The target is a DUF6950 family protein from Alphaproteobacteria.

Target sequence: MHLDDYLDAASRRPWIYGGGHDGWQGHDCTLFLANWAHSFGRGDPGVYRGSYATKEEAVAIIERARGLVPLIMTALVNVGWRGRDGDPQDGDIGVVVCDGIDVGAIRRGRRWIIADEHQLAHLPGNLFIRTVWHP

Starting nanobody sequence: QVQLQESGGGLVQAGGSLRLSCKASGIILSRHTNTWYRQAPGKERELVALIMGEDLTLTVDSVKGRFTISRDNVQNTVYLEMNNLKPEDTAVYYCNALSLELQRPYWGQGTQVTVSS

Every structure and binding outcome described here comes from computation, not from experiment.

## Trial 1: L100E

L100E puts an acidic side chain in the binder's CDR3, where Leu100 rests against target Pro70 and Met73. Predicted binding is reduced, and the starting design remains the incumbent. The variant has no reliable pose, but burying a charge against these nonpolar residues is probably costly.

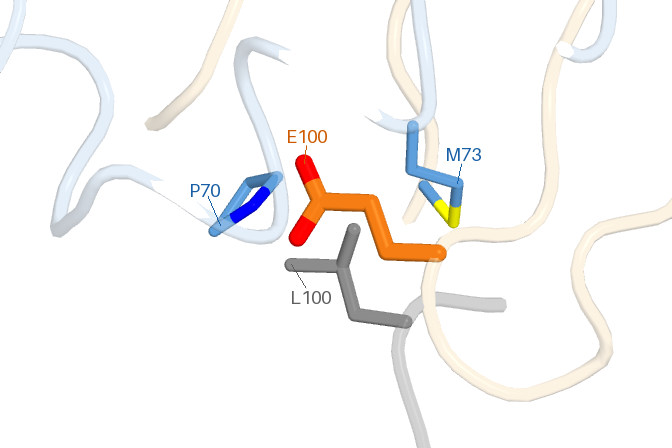
L100E beside target Pro70 and Met73, with the old side chain in gray, the new one in orange and target residues in blue. The close-ups each come from a single predicted structure, whose polar contacts are dashed; some don't hold up in repeat predictions, and the text doesn't count them.

## Trial 2: T33I

In CDR1, T33I replaces a threonine that both touches and hydrogen-bonds to target Thr74. The variant ranks lower and is set aside. Its placement is uncertain; isoleucine is larger and lacks the hydroxyl, so the missing hydrogen bond is a plausible cause.

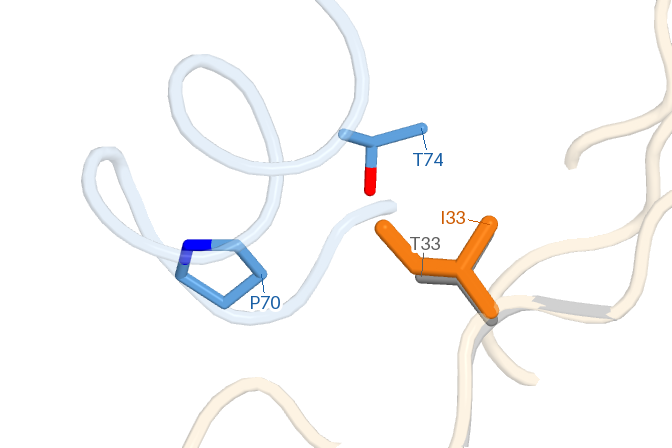
T33I laid onto the incumbent's pose, with target Pro70 and Thr74.

## Trial 3: L56F

L56F introduces a ring in CDR2, where Leu56 lies against target Tyr48, Arg64 and Ala65. Predicted binding is essentially unchanged, so the incumbent keeps leucine. Phe56 touches Arg64 and Ala65 but not Tyr48. Binder Gln103 gains a hydrogen bond to the backbone of target Gly83, while binder Thr33 loses its packing with target Thr74, and binder Met52 with target Leu71 and Thr74. These shifts may roughly cancel.

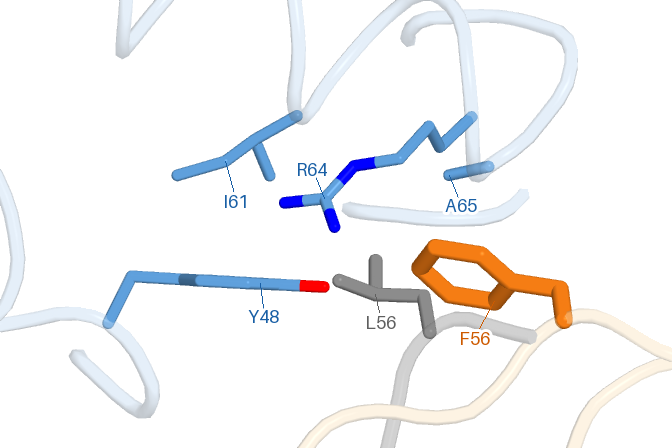
L56F among target Tyr48, Ile61, Arg64 and Ala65.

## Trial 4: L98M

L98M alters a CDR3 leucine seated against Met73, Thr74 and Val77 on a target helix. The result is a predicted loss, and Leu98 stays. No dependable complex emerges. The flexible, unbranched methionine may fit this nonpolar patch less snugly than leucine.

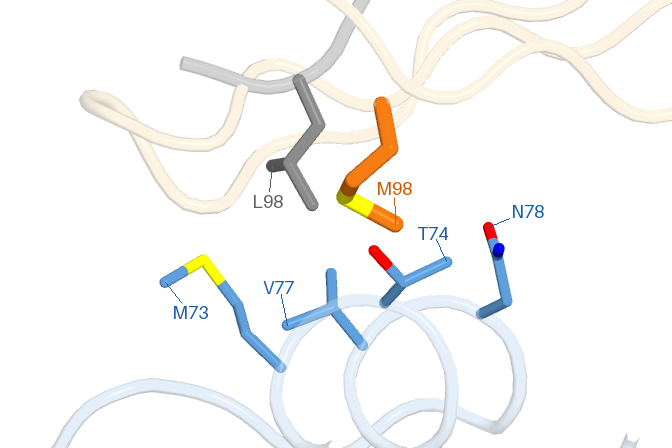
L98M with target Met73, Thr74, Val77 and Asn78.

## Trial 5: L58M

L58M makes the same exchange in CDR2, where Leu58 contacts Val47 and Tyr48 in a target loop. Predicted binding is improved, and the variant becomes the incumbent. Met58 keeps both partners. Binder Met52 now also reaches Tyr48, and binder Ser30 gains a backbone hydrogen bond with target Arg66. Methionine may adapt better to the loop, letting other parts of the binder settle against the target.

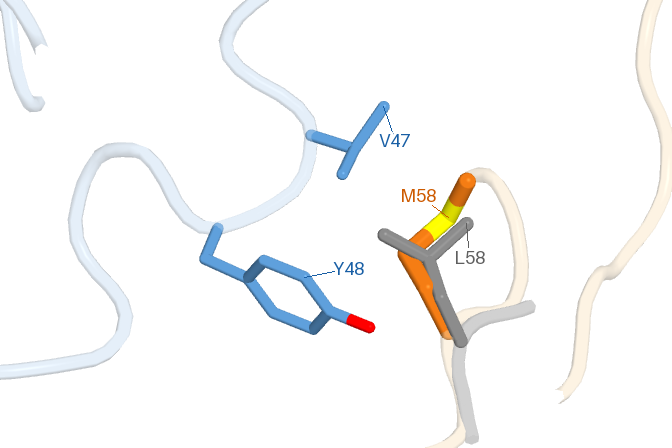
L58M next to target Val47 and Tyr48.

## Trial 6: G53F

G53F adds a bulky side chain to a CDR2 glycine that only grazes target Arg64 and Arg66. It ranks below the incumbent and is dropped. Phe53 meets target Ala65, Arg66 and Pro70, and binder Leu50 reaches target Val47. However, binder Met52 trades target Tyr48 and Leu71 for Pro70, and binder Ser30 loses its hydrogen bond. The ring seems to make its contacts at the expense of more useful ones.

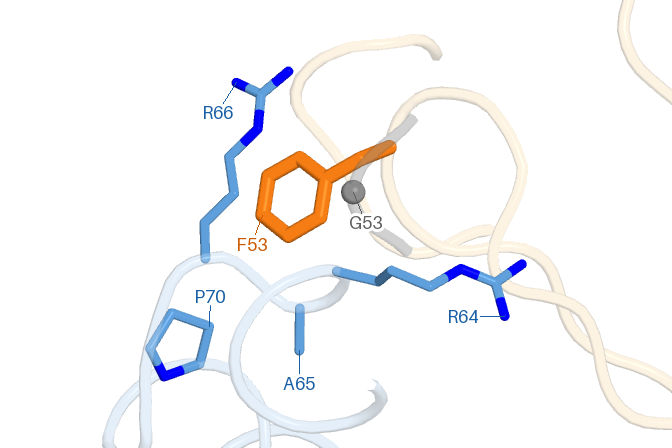
G53F with target Arg64, Ala65, Arg66 and Pro70.

## Trial 7: M52F

M52F replaces the CDR2 methionine nestled among target Tyr48, Ala65, Leu71 and Thr74. A large predicted loss follows, and Met52 is retained. The variant cannot be placed with confidence. A rigid ring probably cannot match the way methionine bends to fit between these residues.

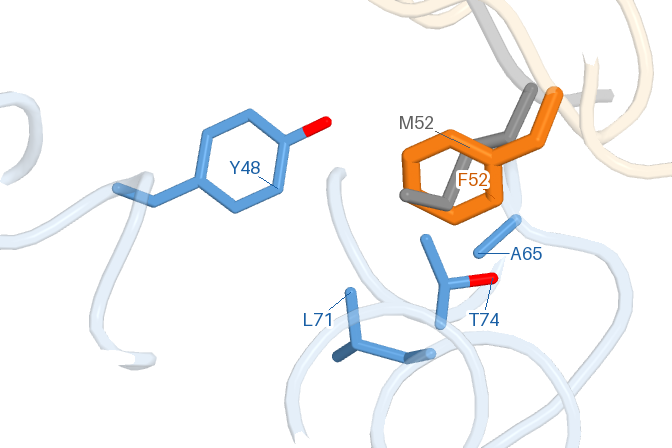
M52F among target Tyr48, Ala65, Leu71 and Thr74.

## Trial 8: L98F

L98F enlarges CDR3 Leu98, which in the incumbent touches target Met73 and Val77. The variant ranks far lower and is discarded. It yields no trustworthy pose. Together with L98M, this suggests that the site depends on leucine's shape as well as its hydrophobicity.

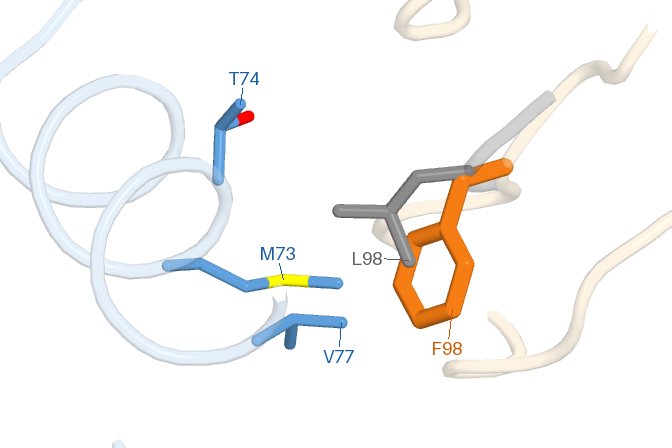
L98F beside target Met73, Thr74 and Val77.

## Trial 9: T57I

T57I changes a CDR2 threonine that has only marginal contact with target Tyr48. Predicted binding is sharply reduced, and the incumbent stands. The variant's binding mode is unresolved, and the original contact does not explain so large an effect. Threonine may help maintain the conformation of CDR2.

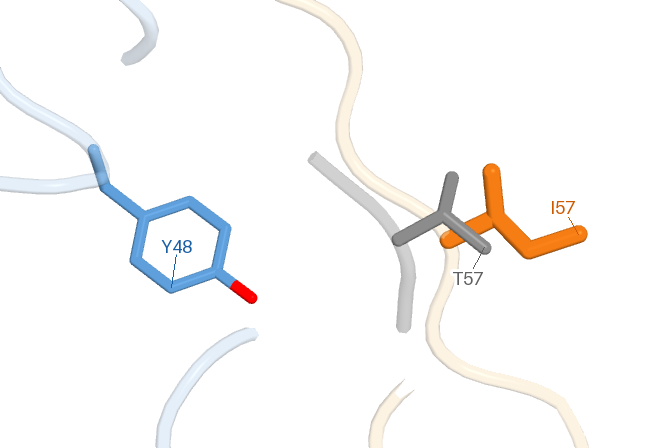
T57I near target Tyr48.

## Trial 10: L56I

L56I swaps CDR2 Leu56, which contacts target Tyr48, Arg64 and Ala65, for its isomer. The predicted loss is large, so leucine stays. No reliable pose is available. Since phenylalanine is tolerated here in the starting design, the difficulty may be isoleucine's branching next to the backbone.

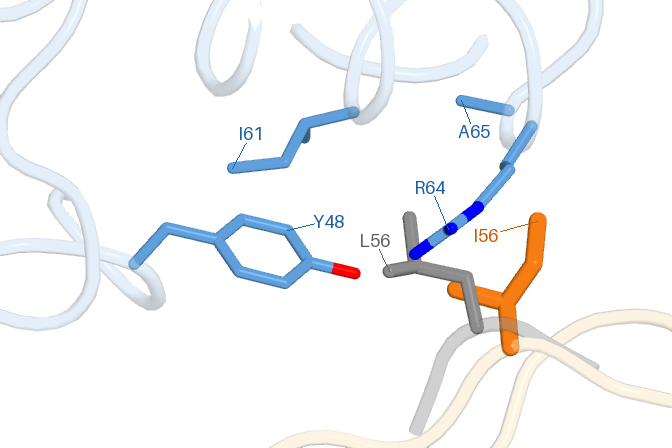
L56I with target Tyr48, Ile61, Arg64 and Ala65.

## Trial 11: E54M

E54M removes the charge of CDR2 Glu54, which forms a salt bridge with target Arg66. The variant ranks about level with the incumbent and is not adopted. Met54 lies along Arg66, and its backbone hydrogen-bonds to that of target Arg64. Binder Leu56 gains contact with target Ile61, while binder Ser30 loses its bond to Arg66. The new interactions appear to offset those given up.

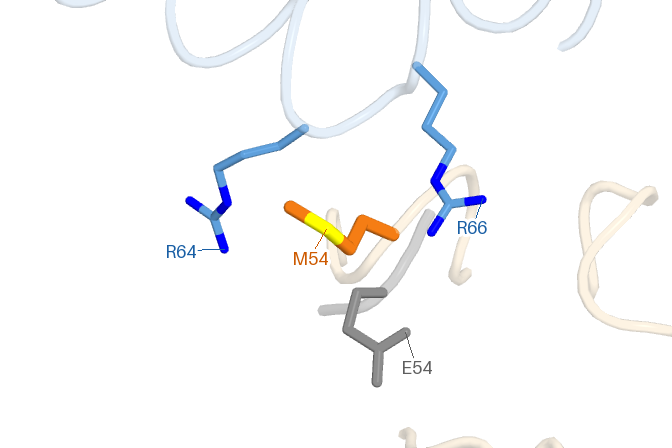
E54M beside target Arg64 and Arg66.

## Trial 12: L100F

L100F places an aromatic residue where CDR3 Leu100 meets target Pro70 and Met73. This brings a predicted gain, and the new incumbent carries L58M/L100F. Phe100 keeps the same partners, and binder Leu56 picks up target Ile61. Aromatic faces often pair well with proline rings and methionine sulfur, which may account for the gain.

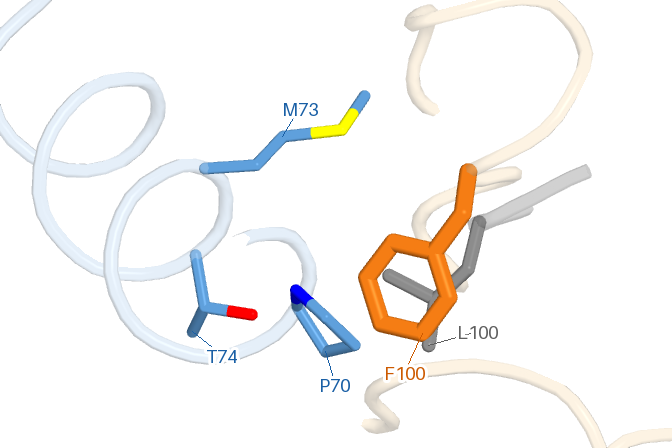
L100F with target Pro70, Met73 and Thr74.

## Trial 13: L98F

L98F is now made alongside binder Phe100, with Leu98 contacting target Met73, Thr74 and Val77. Predicted binding is again greatly reduced, and Leu98 is kept. The complex is too uncertain to interpret, but the same result in both backgrounds suggests that there is little room for a ring here.

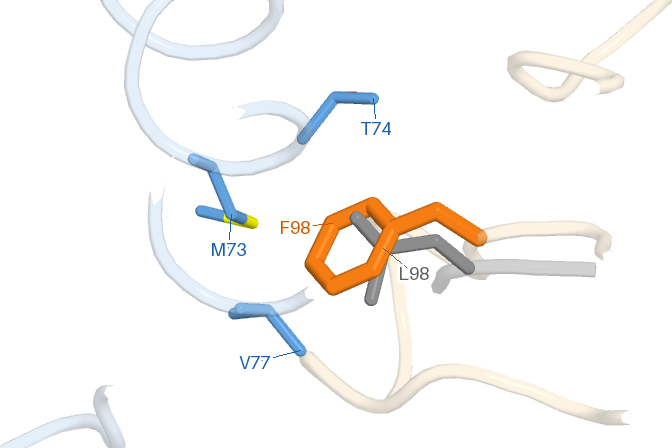
L98F against target Met73, Thr74 and Val77.

## Trial 14: L56W

L56W brings tryptophan into CDR2, where Leu56 now touches target Tyr48, Ile61, Arg64 and Ala65. The variant ranks far below the incumbent and is not carried forward. No convincing pose results. The indole may overfill a space that accepts leucine or phenylalanine.

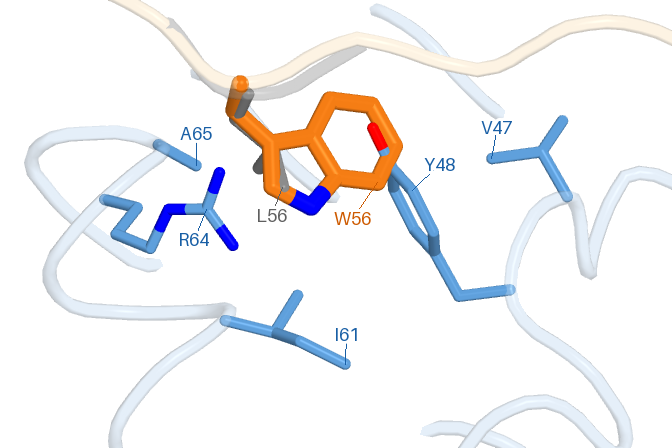
L56W laid onto the incumbent's pose, with target Val47, Tyr48, Ile61, Arg64 and Ala65.

## Trial 15: M52F

M52F is made in the L58M/L100F background, where binder Met52 still contacts target Tyr48, Ala65, Leu71 and Thr74. The outcome is a predicted loss, leaving the incumbent in place. Phe52 exchanges Tyr48 for target Pro70, and binder Met58 also leaves Tyr48. Binder Glu54 gives up its salt bridge with target Arg66 for packing and a backbone hydrogen bond with target Arg64. Binder Asp55 loses its backbone bond to Arg64, and binder Leu50 reaches Thr74. The rigid ring appears to shift CDR2 into a poorer fit.

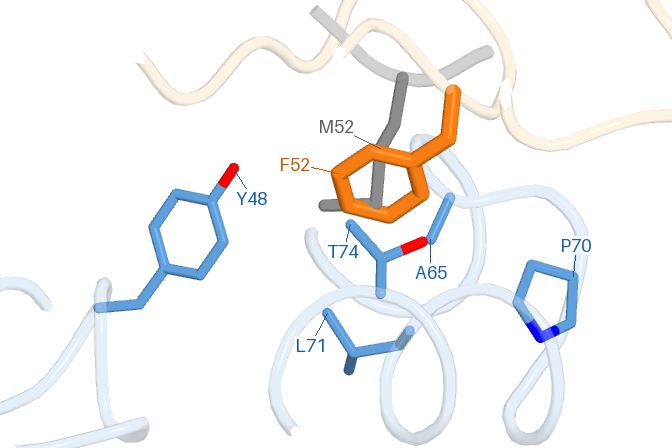
M52F with target Tyr48, Ala65, Pro70, Leu71 and Thr74.

## Trial 16: T33V

T33V puts a methyl group in place of the hydroxyl of CDR1 Thr33, which touches and hydrogen-bonds to target Thr74. Predicted binding is much reduced, and Thr33 stays. The variant has no well-defined pose. Because valine is close to threonine in size, loss of the hydroxyl is the simplest explanation for both this result and T33I.

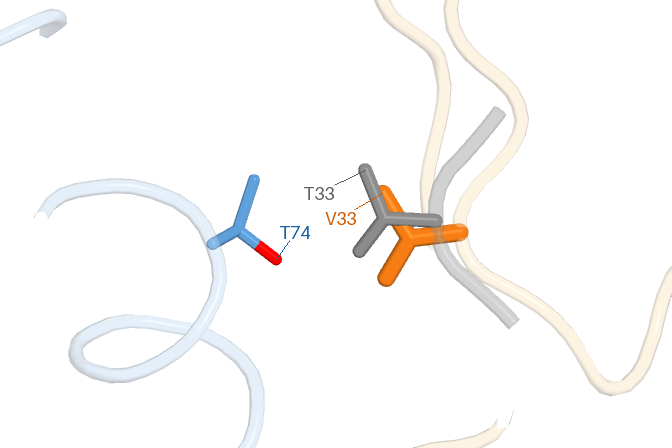
T33V next to target Thr74.

## Trial 17: F100Y

F100Y adds a hydroxyl to the CDR3 ring that rests on target Pro70 and Met73. The predicted gain is large, and the variant becomes the incumbent. Tyr100 has the same partners and shows no new hydrogen bond to the target, while binder Leu56 loses target Ile61. The contacts therefore do not explain the gain. A polar tip may suit a partly exposed ring.

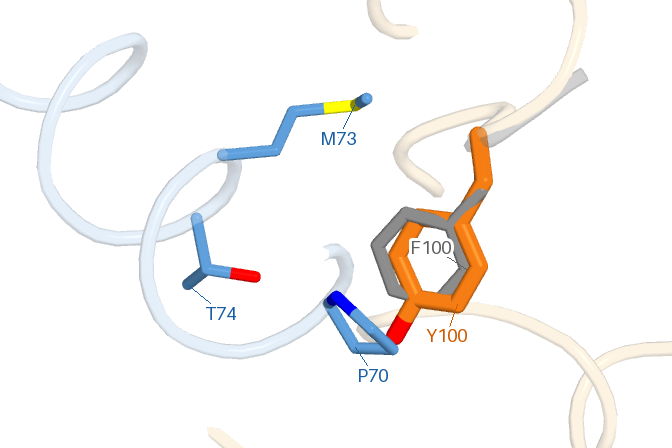
F100Y with target Pro70, Met73 and Thr74.

## The resulting design

The best design overall is L58M/L100Y. It ranks far higher than the starting nanobody, and its interface is predicted with confidence.

Final sequence: QVQLQESGGGLVQAGGSLRLSCKASGIILSRHTNTWYRQAPGKERELVALIMGEDLTMTVDSVKGRFTISRDNVQNTVYLEMNNLKPEDTAVYYCNALSYELQRPYWGQGTQVTVSS

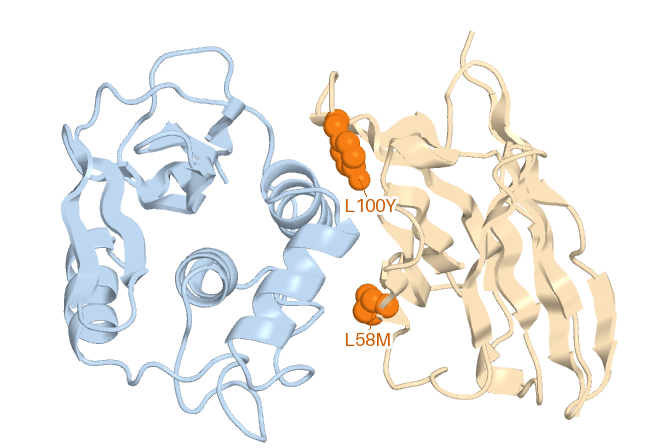
The final complex, with the target in pale blue, the binder in pale orange and the L58M/L100Y side chains as orange spheres.

## What the predictions favor

The predictions favor closely fitted hydrophobic side chains across the target's helical surface and the neighboring loop. In CDR3, position 100 does best with an aromatic ring against target Pro70 and Met73, tyrosine above phenylalanine, while position 98 favors leucine against target Met73, Thr74 and Val77. In CDR2, flexible methionines suit position 52, near target Ala65 and Leu71, and position 58, against target Val47 and Tyr48. Position 56 accepts leucine or, in the starting background, phenylalanine.

Among the polar residues, binder Thr33 appears to need its hydroxyl for target Thr74, whereas the charge of binder Glu54 can be traded for methionine packing. The modelled interface also links binder Tyr37 to target Asn78, binder Asp55 to target Arg64, and binder Gln103 to target Thr131 and Trp133, although no substitution tests these positions.

The predictions disfavor a negative charge at binder position 100, phenylalanine at 52, 53 or 98, methionine at 98, isoleucine or tryptophan at 56, and the nonpolar replacements tried for Thr33 and Thr57. Added bulk or hydrophobicity alone is a poor guide on this target, where the favored side chain is the one that fits its site and preserves the surrounding polar contacts.